# Side-chain swaps in a nanobody against a plasmid stabilization protein

The target is a plasmid stabilization system protein from *Clostridium thermobutyricum*, possibly one domain of it: MSIDVKFSDHAIERVKKRLGLNKKALERHIVKVVSDGVRFDELKGKLKQYATSLYYRKNIYPKIIVYNRFIYLFDDENVLITICYVPSELIKSADQQQKYKIKKVV

The starting binder is a nanobody: DVQLVESGGGVVQPGGSLRLSCVASGYTVSSLFIGWYRQAPGKEREKVAHIAFNGGTGYADSAKGRFTISRDESKNTVYLQMNSLRPEDTAAYYCRASTPTSFVLYWGQGTLVTVSS

Predicted complex (target, then binder):
Amino acid sequence: MSIDVKFSDHAIERVKKRLGLNKKALERHIVKVVSDGVRFDELKGKLKQYATSLYYRKNIYPKIIVYNRFIYLFDDENVLITICYVPSELIKSADQQQKYKIKKVV
Amino acid sequence: DVQLVESGGGVVQPGGSLRLSCVASGYTVSSLFIGWYRQAPGKEREKVAHIAFNGGTGYADSAKGRFTISRDESKNTVYLQMNSLRPEDTAAYYCRASTPTSFVLYWGQGTLVTVSS
């Protein structure tokens, strides 16, 4: 694992409730999120605007990744603090951006 | 790559003040999440303060009311103003940056602060 990501108790609880993953499964899952997720600088359109608003509203989440209709919020120490659903009006955009990100071009 | 250089450390008497600087290069400072950390001899490194890219700030309990973090975009620099210094503030002080786009943490080399009579 090429990154060192830690988890807050709140994030562990949210992930269990919303994704059905225990901490061990979350540790494996987060590698995929970091590898395959759409990073903040890769986001486009209204999804980018929404993610930008989370920075201003929360003030403490310097890293945002969107992966499979969830938004993963990390602090400045690479701790996963929480996850949020992508708003329903942005799901189509999120799906399209996810497909583009994981598409491999040789 | 982000590079950070701290300065402004020195020896000061209790009750005194120091202003630390963290000059960033390779990235615009307003796009960085920057924190100040300190490490006293024999202790673990601890957070002191942070400033988010939107200018929002936060402080550890040990710093609240005495330290102020601020940013000067024209100099690509973050400051830590430390007032009412105490001997227990003696430590090496480091700035650290993170970006919204990677999980790499960027550290400065540190600047030494000694508070003694």
């Amino acid at each position: 694992m090429s990154i060192d990501v830690k988890f807050s108790d709140h994030a562990i609880e949210r992930v269990k409730k919303r994704l059905g993953l225990n901490k061990k499964a979350l540790e494996r899952h987060i590698v995929k999120v970091v590898s395959d997720g759409v990073r903040f600088d890769e986001l486009k359109g209204k999804l980018k605007q929404y993610a930008t608003s989370l920075y201003y509203r929360k003030n403490i989440y310097p890293k945002i990744i969107v992966y499979n209709r969830f938004i993963y919020l990390f602090d400045d120490e690479n701790v996963l603090i929480t996850i949020c659903y992508v708003p329903s009006e942005l799901i189509k955009s999120a799906d399209q951006q996810q497909k583009y990100k994981i598409k491999k071009v040789v | 790559d982000v590079q950070l250089v701290e300065s402004g450390g020195g020896v000061v008497q209790p009750g005194g003040s120091l202003r630390l600087s963290c000059v960033a290069s390779g990235y615009t400072v307003s796009s960085l999440f920057i924190g100040w950390y300190r490490q006293a001899p024999g202790k673990e490194r601890e957070k002191v303060a942070h400033i988010a890219f939107n200018g929002g700030t936060g402080y550890a309990d040990s710093a609240k009311g005495r330290f102020t973090i601020s940013r000067d975009e024209s100099k690509n620099t973050v400051y830590l103003q430390m007032n009412s210094l105490r001997p227990e503030d003696t430590a090496a002080y480091y700035c650290r940056a993170s970006t919204p786009t990677s999980f790499v943490l960027y550290w400065g080399q540190g600047t030494l602060v000694t508070v003694s009579s």

Residues are numbered sequentially along each chain, not by an antibody scheme. All structures, and all verdicts on whether a swap helps binding, come from computation rather than experiment.

The site on the target combines a hydrophobic patch (Val5, Val34, Ile65, Phe74), an acidic loop (Asp76, Glu77), two helical tyrosines (Tyr55, Tyr56) and the stretches Arg39–Asp41 and Asn59–Ile65. At the start, the binder's Phe103 in CDR3 lies against the patch. Its Tyr37, Lys47 and Arg96 meet the acidic loop, while its CDR2 faces the tyrosines. Each variant is made from, and compared with, the best design so far, called the template.

## 1. F53D/S98T/T101N

This variant is a better predicted binder than the start. In CDR2, Phe53 packs against the target's Tyr55, whereas Asp53 hydrogen-bonds to it, a natural pairing of carboxylate and tyrosine hydroxyl. In CDR3, Ser98 only grazes the target's Lys63 and Asp76. Thr98, a methyl group larger, packs on both and hydrogen-bonds to Lys63. Asn101 keeps the old threonine's contacts with the target's Arg39 and Asp41 and adds a hydrogen bond to the Asp41 backbone.

The new polar contacts plausibly explain the gain, though no swap can be credited alone. All three enter the template.

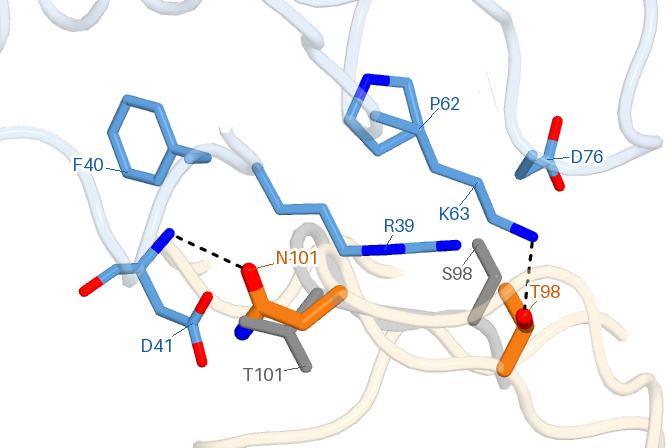
T101N and S98T near the target's Arg39, Asp41, Lys63 and Asp76, with old side chains gray, new ones orange and target residues blue. In every panel, a dashed line is a polar contact in that particular model; the text goes by what most predictions agree on, which may be fewer bonds.

## 2. F103G

Computed binding goes down sharply. The template's Phe103 lies against the target's Val5, Val34, Ile65 and Phe74, and also touches Arg39, Lys63 and Asn78. Glycine removes the whole side chain, and no reliable pose emerges. Since this is the only swap, the ring appears to be an anchor, probably because it shields nonpolar surface from water. Phe103 stays.

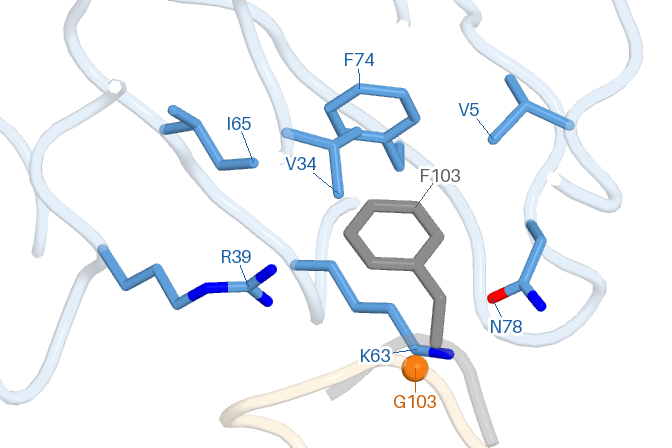
F103G laid onto the template's pose, among the target's Val5, Val34, Ile65, Phe74 and Asn78.

## 3. N54Y/T99Y

The pair ranks lower than the template. In CDR2, Asn54 packs on the target's Tyr56, and Tyr54 extends this to Tyr55 while hydrogen-bonding to Asn59. Position 99 in CDR3 only brushes the target's Lys63, with either residue. The contacts look richer and so do not explain the drop. Neither swap is kept.

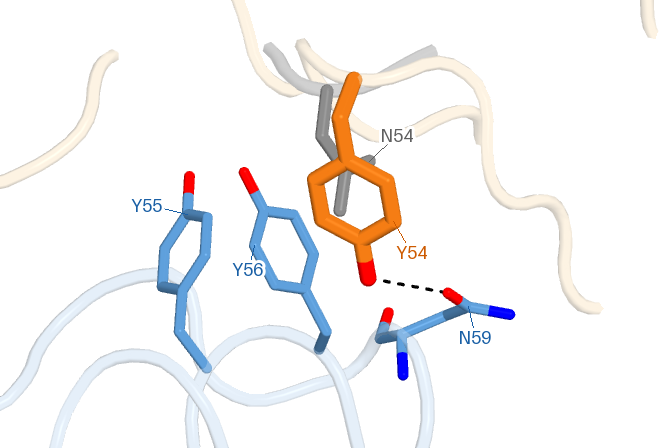
N54Y beside the target's Tyr55, Tyr56 and Asn59.

## 4. T57S/F103Y/L105D

Predicted affinity decreases steeply. No dependable pose is found, so any explanation rests on the template. There, Thr57 in CDR2 skims the target's Asn59, and Leu105 in CDR3 skims Lys63, Asp76 and Asn78. Tyr103 could push a hydroxyl into the hydrophobic patch, and Asp105 could be repelled by the target's Asp76. The effects cannot be separated, and the template stands.

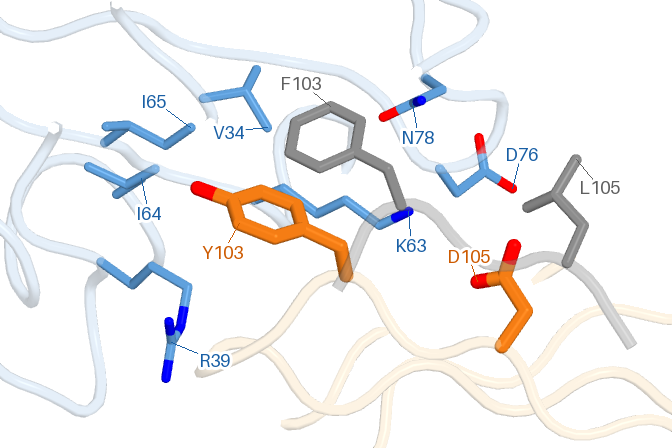
F103Y and L105D with the target's Val34, Ile65, Asp76 and Asn78.

## 5. P100N

This CDR3 swap is expected to enhance affinity. Pro100 makes only glancing contact with the target's Pro62, Lys63 and Ile64, and Asn100 does much the same while also grazing Phe40. The contacts offer no clear reason for the gain. Replacing proline frees the backbone and restores an amide hydrogen, which may let the loop settle more comfortably. Asn100 joins the template.

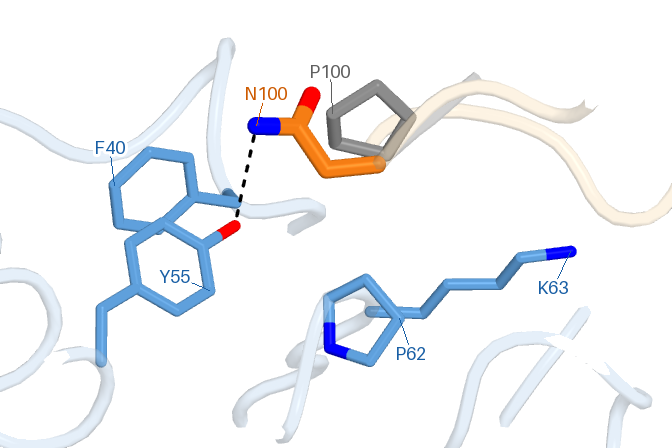
P100N near the target's Phe40, Tyr55, Pro62 and Lys63.

## 6. F33L/A52N

Computed binding goes up. In CDR1, Phe33 rests on the target's Pro62, while the smaller, more flexible Leu33 also reaches Lys63 and Asp76. In CDR2, Ala52 has no lasting contact, but Asn52 packs on the target's Tyr55 and hydrogen-bonds to the Asn59 backbone.

Other binder residues adjust. Asp53 now packs on the target's Tyr55, Asn54 bonds to Asn59, and Asn100 bonds to the Pro62 backbone, although Thr98 loses its packing on Asp76 and Phe103 its packing on Lys63. The wider hydrogen-bond network may account for the gain. Both swaps are carried forward.

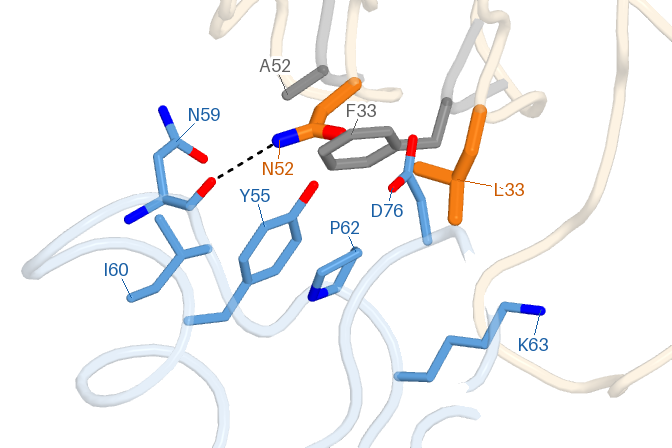
F33L and A52N with the target's Tyr55, Asn59, Pro62, Lys63 and Asp76.

## 7. N52A/N100S

The result is a poorer predicted binder. Ala52 touches the target's Asn59 but gives up the hydrogen bond to its backbone and the packing on Tyr55. Ser100 loses the bond to the target's Pro62 backbone, and the binder's Asp53 stops packing on Tyr55. Asparagine seems to supply reach and hydrogen bonding that these shorter residues lack, though each position's share is unknown. Both asparagines stay.

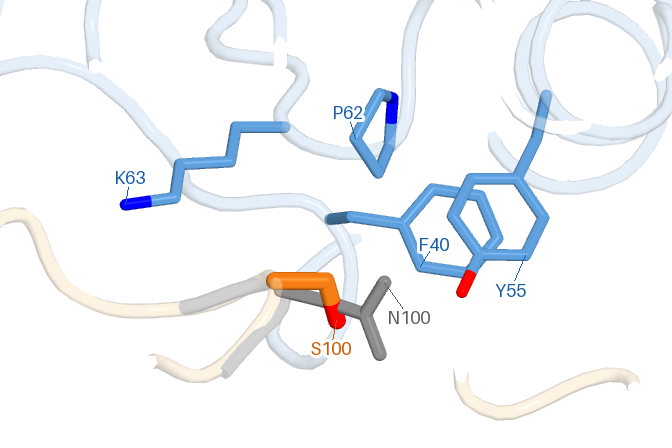
N100S near the target's Phe40, Tyr55, Pro62 and Lys63.

## 8. T98V/S102Y/L105M

These CDR3 swaps rank far lower. The variant cannot be placed on the target with confidence. Valine resembles Thr98 in shape but lacks a hydroxyl to bond with the target's Lys63. Ser102 bonds to Lys63 through its backbone, and a tyrosine may be too bulky there. Met105 alters a marginal contact. Any of these could contribute, and none is kept.

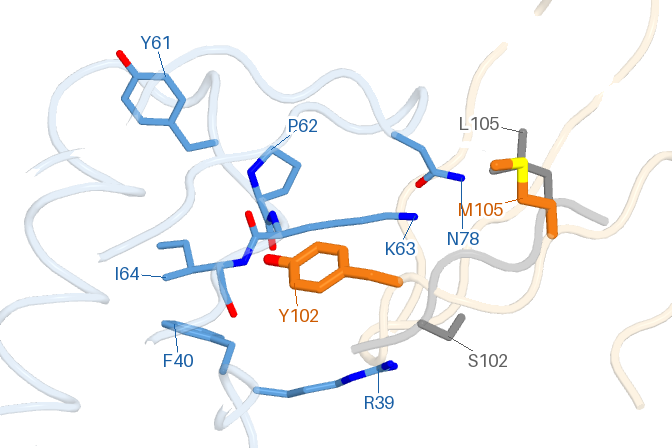
S102Y and L105M laid onto the template's pose, near the target's Arg39, Phe40, Lys63 and Asn78.

## 9. N52F/N100W/F103Q

This combination is expected to reduce affinity greatly. Phe52 packs on the target's Lys58, Asn59, Pro62 and Asp76, and Trp100 on Phe40 and Asp41, but both forfeit asparagine's hydrogen bond to the target backbone. Gln103 adds a hydrogen bond to the target's Asn78 and touches Ile3, yet loses Val5, Ile65 and Phe74. A polar amide is probably a poor substitute for a ring on that patch, although the other swaps may share the blame. The template is unchanged.

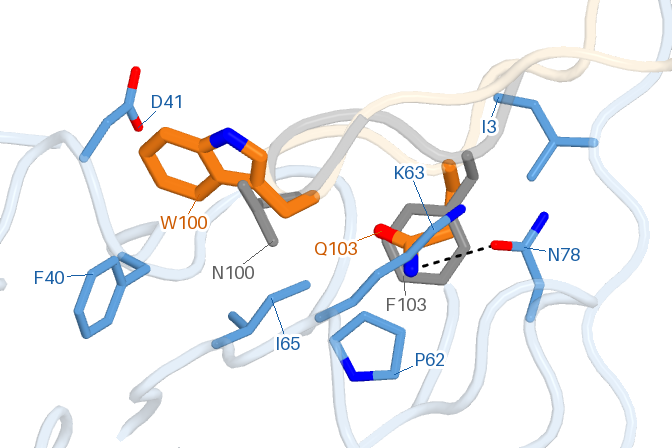
F103Q and N100W with the target's Ile3, Phe40, Asp41, Ile65 and Asn78.

## 10. L105A

Predicted affinity decreases. Leu105 only skims the target's Lys63, Asp76 and Asn78, and Ala105 makes no consistent contact. Elsewhere, the binder's Arg96 loses its packing and salt bridge with the target's Asp76, while its Lys47 gains a salt bridge with Glu77. Leucine may therefore act indirectly, by holding Arg96 in position. It is retained.

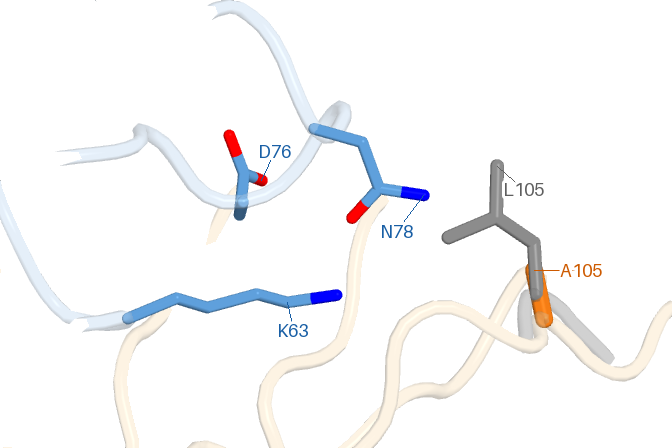
L105A near the target's Lys63, Asp76 and Asn78.

## 11. N54L/R96N/T99Y

The variant is a much poorer predicted binder. It yields no trustworthy pose. Leu54 cannot supply Asn54's side-chain hydrogen bond to the target's Asn59, and the short, neutral Asn96 in CDR3 cannot replace Arg96's salt bridge with Asp76. Tyr99 adds bulk at a position with little target contact. The lost polar interactions are plausible causes, and all three swaps are dropped.

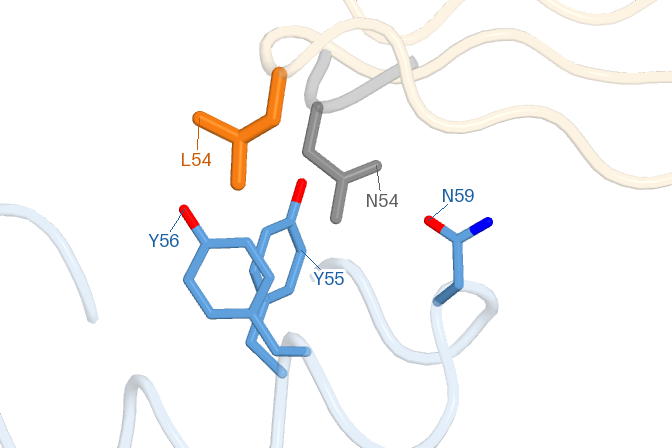
N54L beside the target's Tyr55, Tyr56 and Asn59.

## 12. L33I/F103L

Computed binding goes down by a wide margin. Ile33 keeps the target's Pro62 and Asp76 but loses Lys63. Leu103 still meets the target's Val34 and Asn78, but no longer reaches Val5, Ile65 or Phe74. The binder's Asn100 also loses its bond to the Pro62 backbone. Hydrophobicity alone seems insufficient at 103, where the ring covers more of the patch, though Ile33 may contribute to the loss. The template stands.

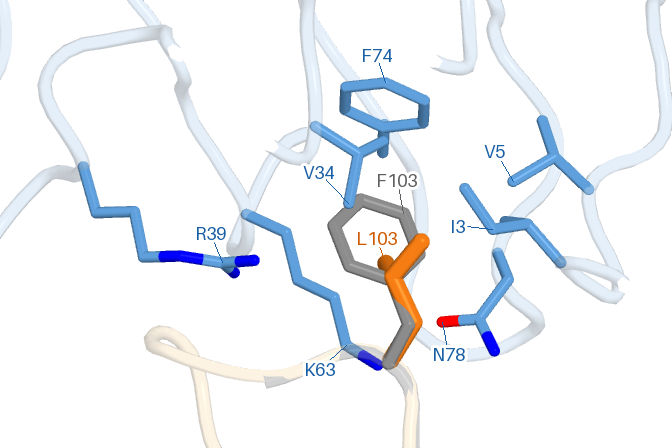
F103L among the target's Val5, Val34, Phe74 and Asn78.

## 13. D53P/S102G

The pair ranks far below the template. Asp53 packs on and hydrogen-bonds to the target's Tyr55, whereas Pro53 scarcely touches it. Gly102 preserves the backbone bond to the target's Lys63, but the nearby binder residue Asn100 loses its bond to Pro62. Lost contact with Tyr55, a floppier CDR3, or both could be responsible. Neither swap is adopted.

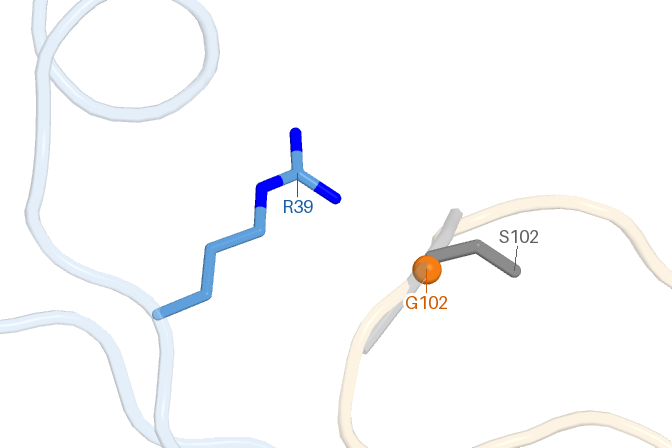
S102G beside the target's Arg39.

## 14. D53F/S102I

Predicted affinity decreases markedly. No convincing pose is obtained. Phe53 restores the starting residue, whose ring cannot make aspartate's hydrogen bond to the target's Tyr55. Because the start has a pose with Phe53, suspicion falls more on Ile102, whose branched side chain may disturb the backbone bond to the target's Lys63. That remains an inference, and both swaps are discarded.

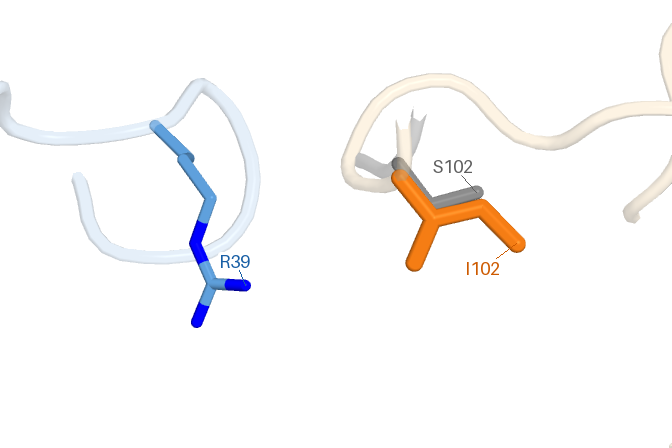
S102I beside the target's Arg39.

## 15. R96H

This swap is expected to reduce affinity substantially. Arg96 packs on the target's Asp76 and forms a salt bridge with it, while the shorter, mostly neutral histidine hardly reaches it. The binder's Lys47 also loses its packing on the target's Glu77, and new contacts from its Asn52, Thr98 and Asn101 do not compensate. As a lone swap, this suggests that a long, positive side chain matters here. Arg96 stays.

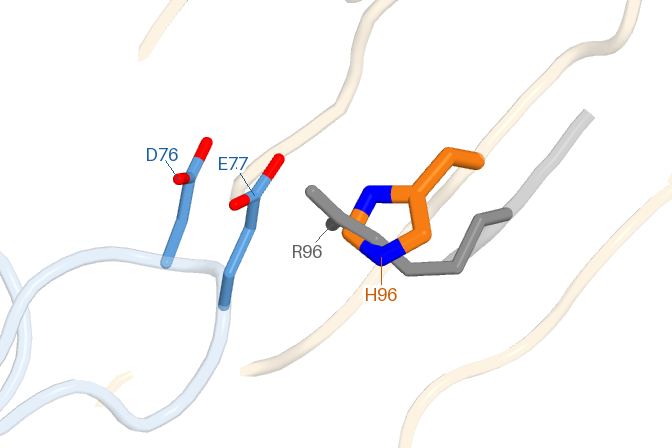
R96H facing the target's Asp76 and Glu77.

## 16. R96K/N100Y/N101W

The variant is a far poorer predicted binder. Lys96 keeps the salt bridge with the target's Asp76 and hydrogen-bonds to its backbone. Tyr100 trades the bond to the target's Pro62 backbone for packing on Phe40 and Asp41. Trp101 keeps its backbone bond to the target's Arg39 and packs there, but loses Asp41. The binder's CDR2 also gives up some contact with Tyr55 and Asn59. With the charge preserved, the bulky rings are the likelier cause, though lysine is not cleared. None is kept.

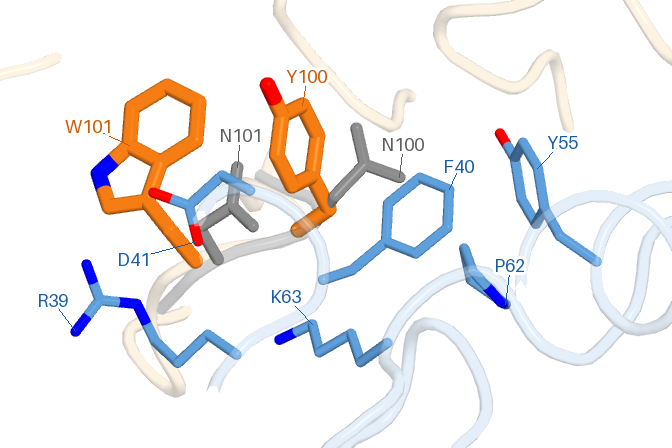
N100Y and N101W with the target's Arg39, Phe40, Asp41 and Pro62.

## What the predictions favor

The best design is variant 6, which carries F33L/A52N/F53D/S98T/P100N/T101N. It ranks far higher than the start and has a confidently modelled interface.

Its sequence is: DVQLVESGGGVVQPGGSLRLSCVASGYTVSSLLIGWYRQAPGKEREKVAHINDNGGTGYADSAKGRFTISRDESKNTVYLQMNSLRPEDTAAYYCRATTNNSFVLYWGQGTLVTVSS

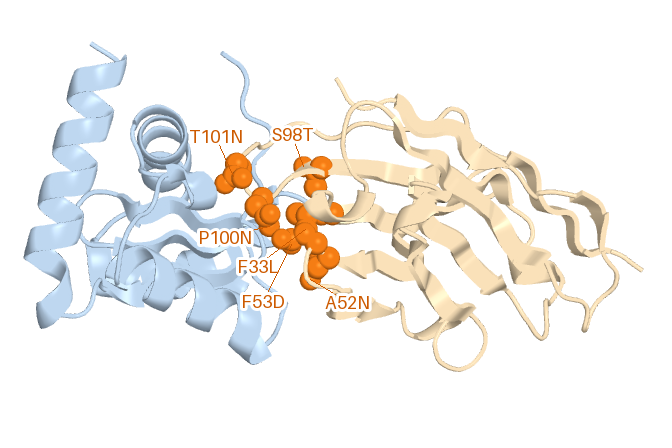
The final complex, with the target pale blue, the binder pale orange and side chains that differ from the start as orange spheres.

The predictions favor two anchors in the binder's CDR3, each supported by a single swap. Phenylalanine at 103 covers the target's Val5, Val34, Ile65 and Phe74. Arginine at 96 pairs with the target's Asp76, while framework Tyr37 and Lys47 engage the same acidic loop. Leucine at 105 appears to support that arginine.

Around the anchors, modelled binding favors compact polar side chains. The binder's Asn52, Asp53 and Asn54 suit the target's Tyr55, Tyr56 and Asn59. Its Thr98, Asn100, Asn101 and Ser102 hydrogen-bond to the target's Lys63, Pro62, Arg39 and Asp41, often to backbone atoms. Leucine at 33 fits against the target's Pro62, Lys63 and Asp76. Apart from Asn100, these preferences rest on combined swaps and are less certain.

The predictions argue against replacing the ring at 103, losing the positive charge at 96 or trimming Leu105. More tentatively, they argue against bulky residues at 99–102 and against exchanging hydrogen-bonding side chains for larger nonpolar ones, even when those add packing.